# Substitutions in a minibinder against a Breznakia DUF1307 protein

Target, a DUF1307 domain-containing protein from Breznakia: MKKTIIGLLLCLILVGCSGSSNKTVCTFSKGSDSYEITITEDREKIGHVNYTITSVDEQYKDLKEDDVKSFETLMQQQVDGKKGIEIEVDAKDDALSITFKLDIQKLDTIPDVLLNSGKSLDELKVMTVKDFKKTLENEGATCK

Starting minibinder, 64 residues: MSPEEYERLLREGEDIADKVTDLLVAHFVPDSVSDEERAAIAADLFEENMAVVRAAVDEEAAQQ

Backbone model:
Amino acid sequence: MKKTIIGLLLCLILVGCSGSSNKTVCTFSKGSDSYEITITEDREKIGHVNYTITSVDEQYKDLKEDDVKSFETLMQQQVDGKKGIEIEVDAKDDALSITFKLDIQKLDTIPDVLLNSGKSLDELKVMTVKDFKKTLENEGATCK
Amino acid sequence: MSPEEYERLLREGEDIADKVTDLLVAHFVPDSVSDEERAAIAADLFEENMAVVRAAVDEEAAQQ
Repeated sequence: MKKTIIGLLLCLILVGCSGSSNKTVCTFSKGSDSYEITITEDREKIGHVNYTITSVDEQYKDLKEDDVKSFETLMQQQVDGKKGIEIEVDAKDDALSITFKLDIQKLDTIPDVLLNSGKSLDELKVMTVKDFKKTLENEGATCK
Repeated sequence: MSPEEYERLLREGEDIADKVTDLLVAHFVPDSVSDEERAAIAADLFEENMAVVRAAVDEEAAQQ
């Protein structure tokens, strides 16, 4: 299966070739939940947003790998049929992290995690990372 | 697959579906929604999640 190995290498090279993009990380907390928003630039516009919610609860203690995978599958079902949205779930100790991986330019609906931004889908696709960062800072985030 | 193992897989899946449902309601259903409406939303979400669980367990049973 020599062709499969070459295909994997090409995928890695393509990801690395986007290396001129800037990365902005914003964080905030609400109660026992923490939020990490990583924003990558595409020609000054928003390229990708990774929106991570980390919840701490005793019920997440001792989740097995298969449980985490089932959790991820059920979460992914919530965005089934929507473009530009992928979900990853991770667990460590009593913390559960859910990452919404957003390709902003591919979106066909506003993700629930961005509803509070006050921006329409069309606005999200044309606004700059600088303006999005300022929006998050005005809402209480600390950005780098 | 034995009936006992089938029931066990359903119970494990039900536990995860309940946790997912609780998390979704907590983060995405506004606090202004009444307790009655919140419970109805939770029940609908849970049934959707359980449909996925049953399909997965049925697929596992068919492979054994």

The site combined target helix residues, including F71, L74, M75 and Q78, with strand residues such as D33, I98 and F100. Binder helix 1 supplied most of the starting contacts, while helix 2 met target L74, Q77 and Q78.

All structures and binding outcomes here were predicted, not measured. Each mutant was built from and compared with the parent sequence, meaning the best design up to that point.

## E12R

The E12R mutation severely compromised predicted affinity. Binder E12, in helix 1, had no steady target contact, yet with arginine the binder could not be placed reliably. The contacts did not explain the cost of this charge reversal.

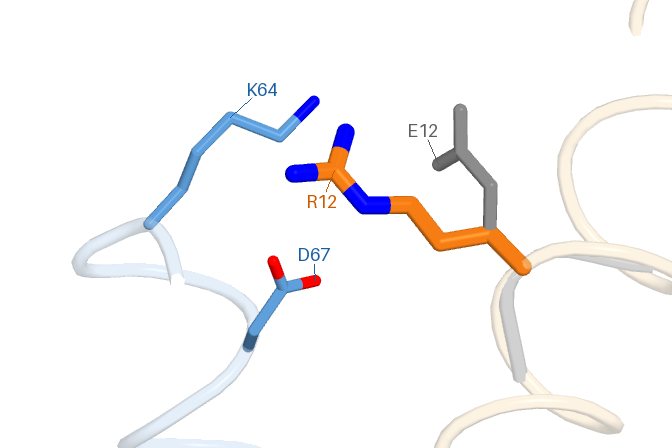
E12R overlaid on the parent pose, with the old side chain gray, the new one orange, and target K64 and D67 blue. Dashes in these pictures mark polar contacts in a single prediction; only those that persist from model to model count as bonds in the text.

## K19P

K19P greatly weakened modelled binding. Binder K19 had rested against target Q59, and the mutant had no dependable pose. Proline lacks a backbone amide hydrogen and probably disrupted helix 1.

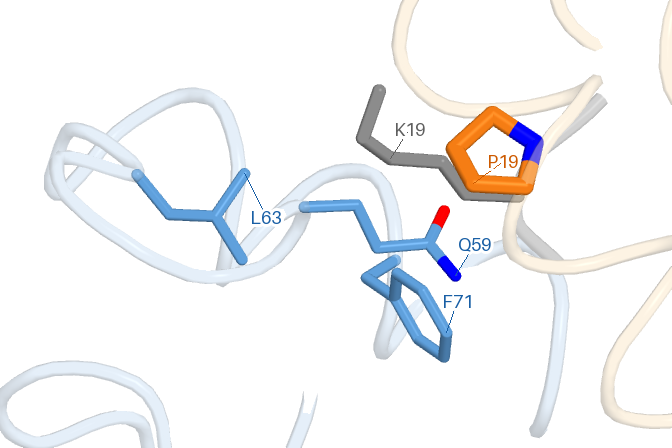
K19P overlaid on the parent pose, near target Q59, L63 and F71.

## K19M

Our model estimated that K19M boosted binding. Methionine kept the contact with target Q59 and added L63 and F71, suggesting that a flexible, uncharged chain suited this hydrophobic patch. Binder V20 also gained target M75, and binder H27 gained target I53. This mutant became the parent sequence.

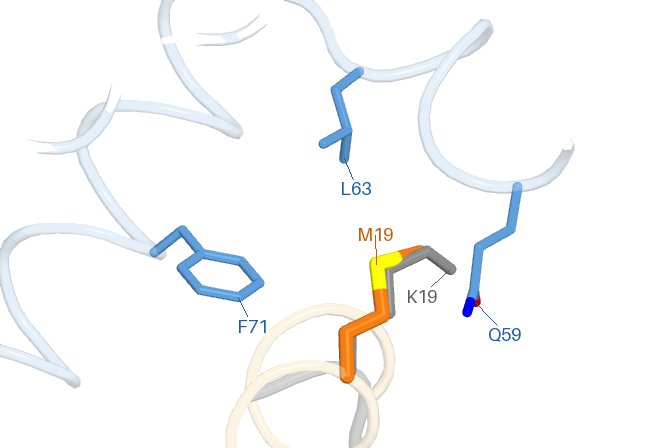
K19M with target Q59, L63 and F71.

## F28E

Comment on F28E: seemed to hurt predicted binding badly. Binder F28, in helix 1, had nestled against target F100, D112 and V113, whereas glutamate gave no reliable complex. It likely removed nonpolar packing while bringing a negative charge toward D112.

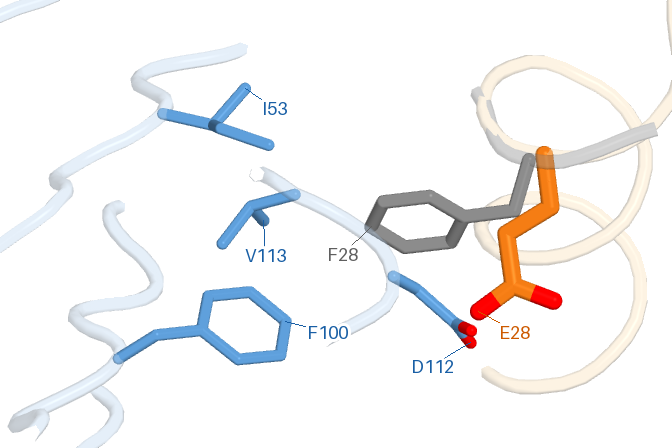
F28E overlaid on the parent pose, near target I53, F100, D112 and V113.

## V20L

Checked V20L in silico; it looked like a major downgrade. Leucine met the same target residues as valine: F71, L74 and M75. Binder L24 lost target Q78, while binder D31 gained a salt bridge to target K30. The extra bulk may have shifted helix 1.

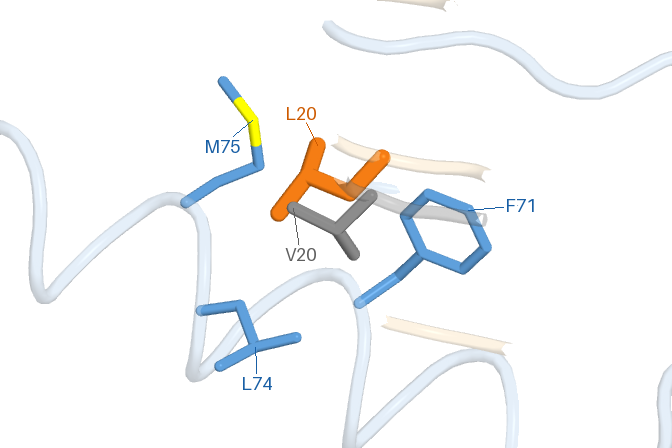
V20L with target F71, L74 and M75.

## M19Y

The M19Y mutation sharply reduced computed affinity. Methionine's contacts with target Q59, L63 and F71 gave way to an uncertain pose. A rigid aromatic ring was perhaps too bulky here.

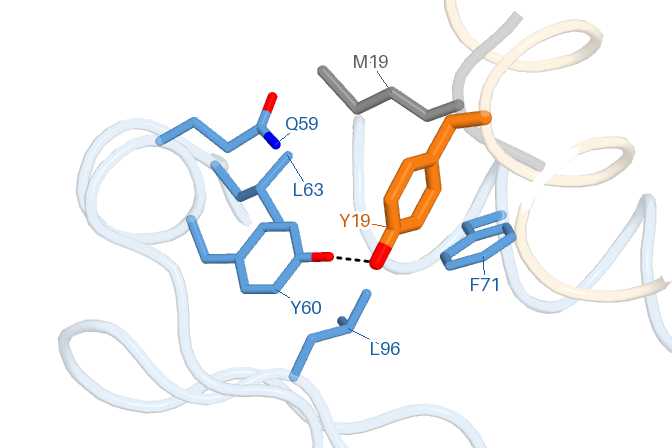
M19Y among target Q59, Y60, L63, F71 and L96.

## M19Q

M19Q weakened predicted binding substantially. Glutamine retained target Q59 but lost L63 and F71. Because it resembles methionine in length, its polar tip was the likely problem.

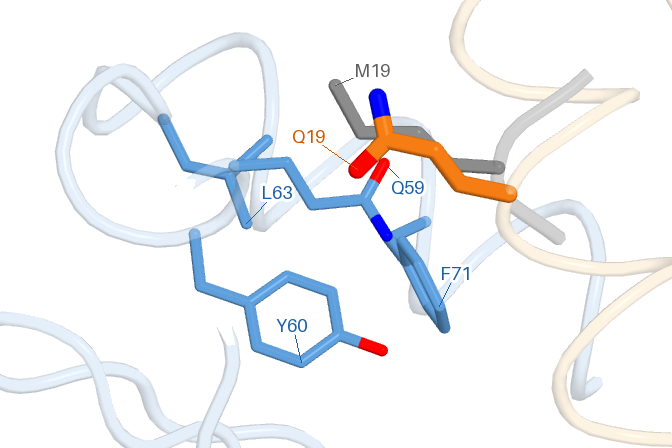
M19Q with target Q59, Y60, L63 and F71.

## L24F+L45Q

Our model estimated that L24F+L45Q greatly diminished binding. Binder L24 had packed against target M75 and Q78, but phenylalanine only grazed Q78 and D112. Binder position 45, in helix 2, skimmed Q78 before and after, and the salt bridge from binder D31 to target K30 appeared again. Lost packing at 24 was a plausible cause, though neither substitution was tested alone.

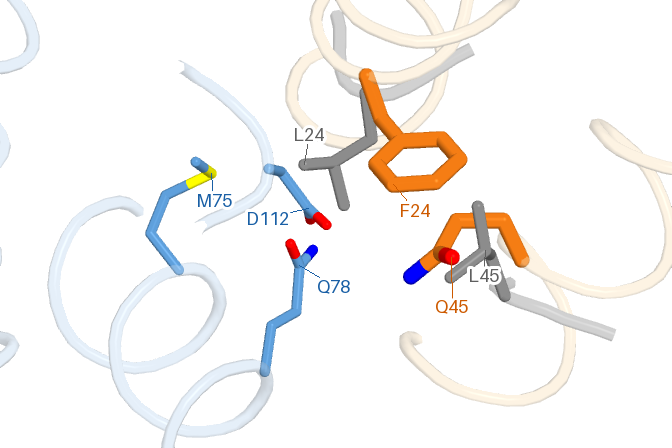
L24F+L45Q with target M75, Q78 and D112.

## M19E

Comment on M19E: seemed very harmful to modelled binding. Where methionine had engaged target Q59, L63 and F71, glutamate left no convincing pose. Burying a carboxylate against leucine and phenylalanine would probably be costly.

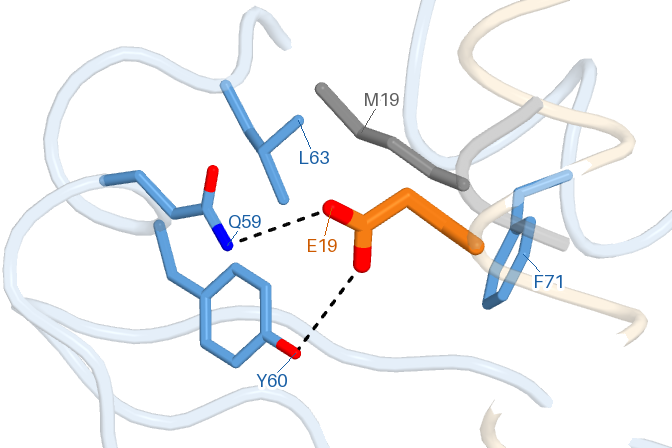
M19E beside target Q59, Y60, L63 and F71.

## A17V

Checked A17V in silico; it looked like a steep downgrade. Both side chains merely brushed target L74, but binder V20 lost target M75 and binder V53 lost L74. The branched valine may have disturbed how the two binder helices sat together.

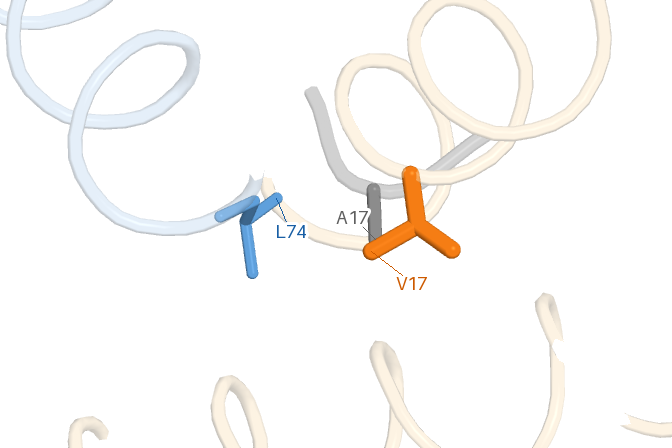
A17V beside target L74.

## M19I

The M19I mutation heavily compromised predicted affinity. Isoleucine kept target F71 but lost Q59 and L63, and binder L23 lost target I98. Hydrophobicity alone appeared insufficient without methionine's unbranched reach.

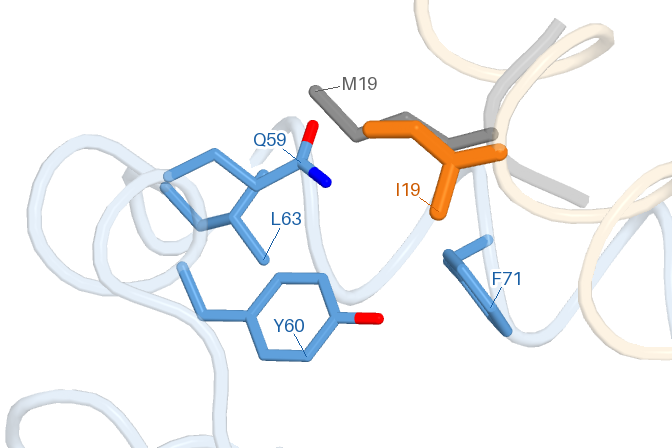
M19I with target Q59, Y60, L63 and F71.

## I16Q

I16Q severely weakened computed binding. Binder I16, in helix 1, had lain against target D67, S70 and F71, and the mutant could not be positioned with confidence. A polar amide was presumably a poor cover for the F71 ring.

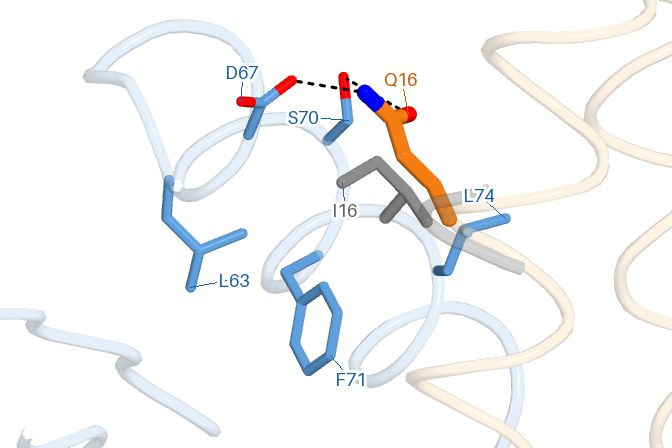
I16Q among target L63, D67, S70, F71 and L74.

## A26H+H27E

Our model estimated that A26H+H27E improved binding. Binder A26 had made no lasting contact, while H27 had hydrogen-bonded to target D33 and leaned on I53. In the mutant, H26 took over the D33 bond, and E27 hydrogen-bonded to target Y35 while packing against Y35 and I53.

The added interactions apparently outweighed having the like charges of E27 and D33 close together, although neither substitution could be credited separately. Both joined K19M in the parent sequence.

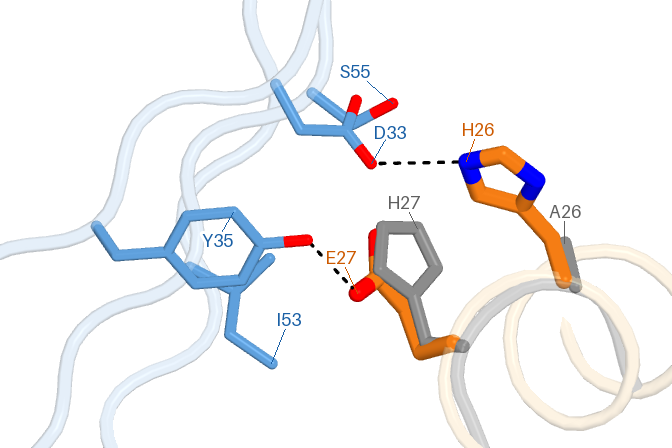
A26H+H27E with target D33, Y35, I53 and S55.

## V20M+L24N

Comment on V20M+L24N: seemed to hurt predicted binding greatly. In this parent sequence, binder V20 contacted target F71 and L74, and methionine added M75 and Q78. However, N24 scarcely reached those last two residues, which L24 had covered, and binder M19 lost F71. Crowding at 20, lost nonpolar surface at 24, or both could have been responsible.

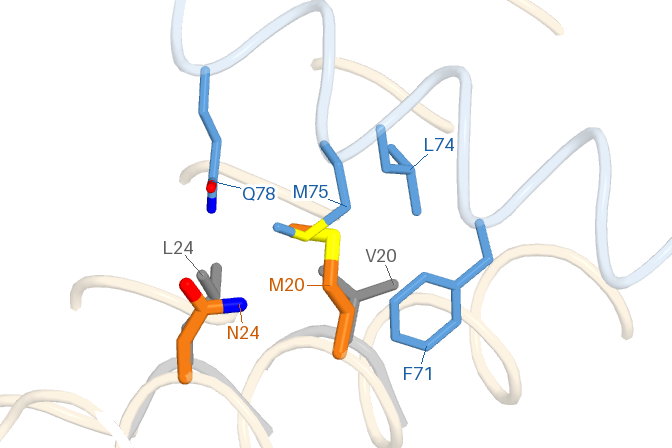
V20M+L24N with target F71, L74, M75 and Q78.

## M19K

Checked M19K in silico; it looked like a large downgrade. Restoring the original lysine, now alongside H26 and E27, replaced packing against target Q59, L63 and F71 with an unreliable pose. This again suggested that the patch disfavored charge.

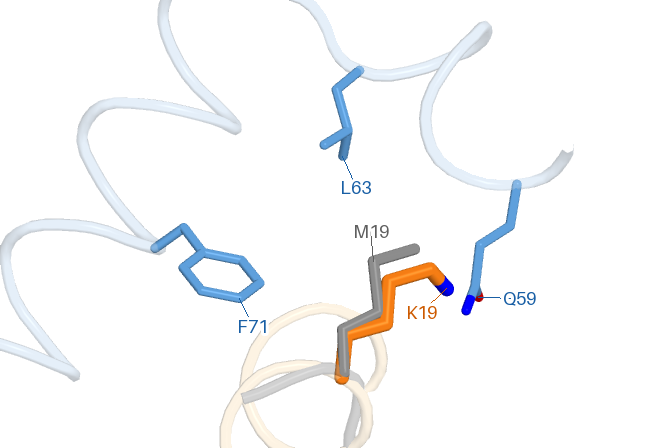
M19K overlaid on the parent pose, near target Q59, L63 and F71.

## F28L

The F28L mutation lowered predicted affinity. Leucine held on to target D112 and V113 but lost F100, and a gained salt bridge from binder D31 to target K30 did not compensate. The smaller hydrophobe seemed to replace only part of the ring's packing.

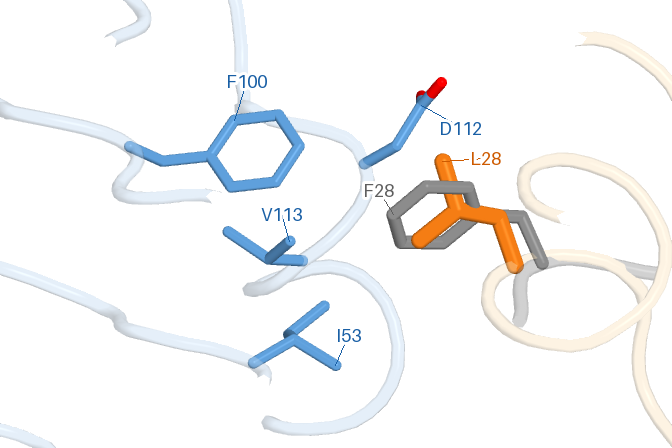
F28L with target I53, F100, D112 and V113.

## L23W

L23W improved modelled binding. Binder L23, in helix 1, had contacted target F71 and I98. Tryptophan kept both, added I53, M75 and F100, and hydrogen-bonded to target S55. The indole probably filled spare room between the target's helix and strands while offering its NH to the serine. This substitution was kept.

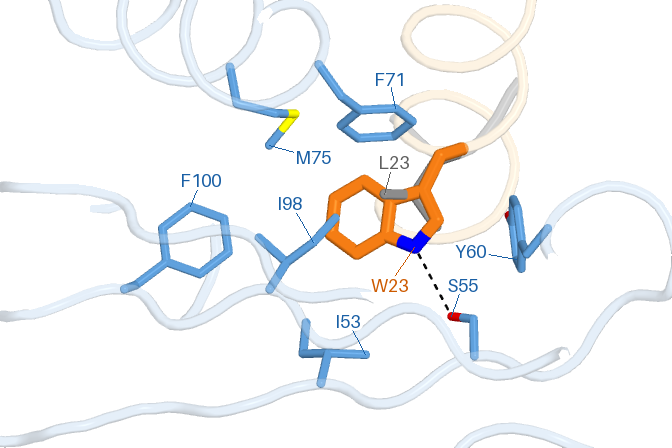
L23W among target I53, S55, Y60, F71, M75, I98 and F100.

## Final design: K19M+L23W+A26H+H27E

The best design overall had this sequence: MSPEEYERLLREGEDIADMVTDWLVHEFVPDSVSDEERAAIAADLFEENMAVVRAAVDEEAAQQ

It was predicted to bind far better than the starting design, with a confidently modelled interface.

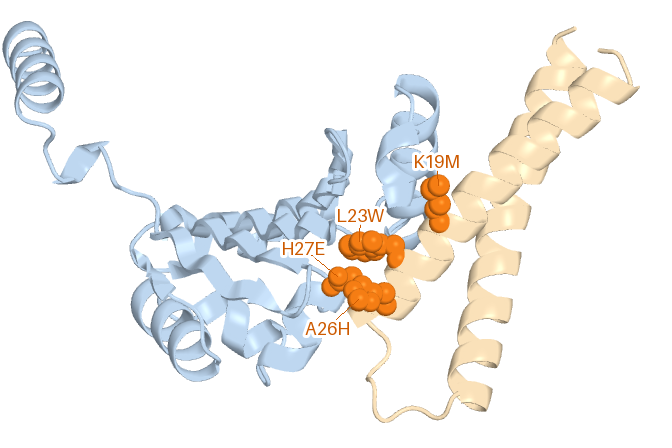
The final complex, with the target pale blue, the binder pale orange and side chains changed from the start as orange spheres.

## What this target wants from a binder

The predictions favored a hydrophobic face on binder helix 1, formed by I16, M19, V20, W23, L24 and F28, covering the region around target F71, M75 and F100. Position 19 preferred long, flexible, nonpolar methionine to every alternative tried. Position 23 benefited from a large aromatic with a hydrogen-bond donor, and 28 did best with a ring that reached target F100. Isoleucine at 16, compact valine at 20 and leucine at 24 were never bettered.

At the polar edge, the favored pair was binder H26 and E27, hydrogen-bonding to target D33 and Y35. Binder N49, V52 and V53 supported the interface from helix 2 around target L74, but were not varied.

The predictions argued against polar or charged replacements at binder positions 16, 19 and 28, proline within helix 1, arginine at 12, and extra bulk at 17 or 20. Replacing L24 also looked risky, although it was changed only in double mutants.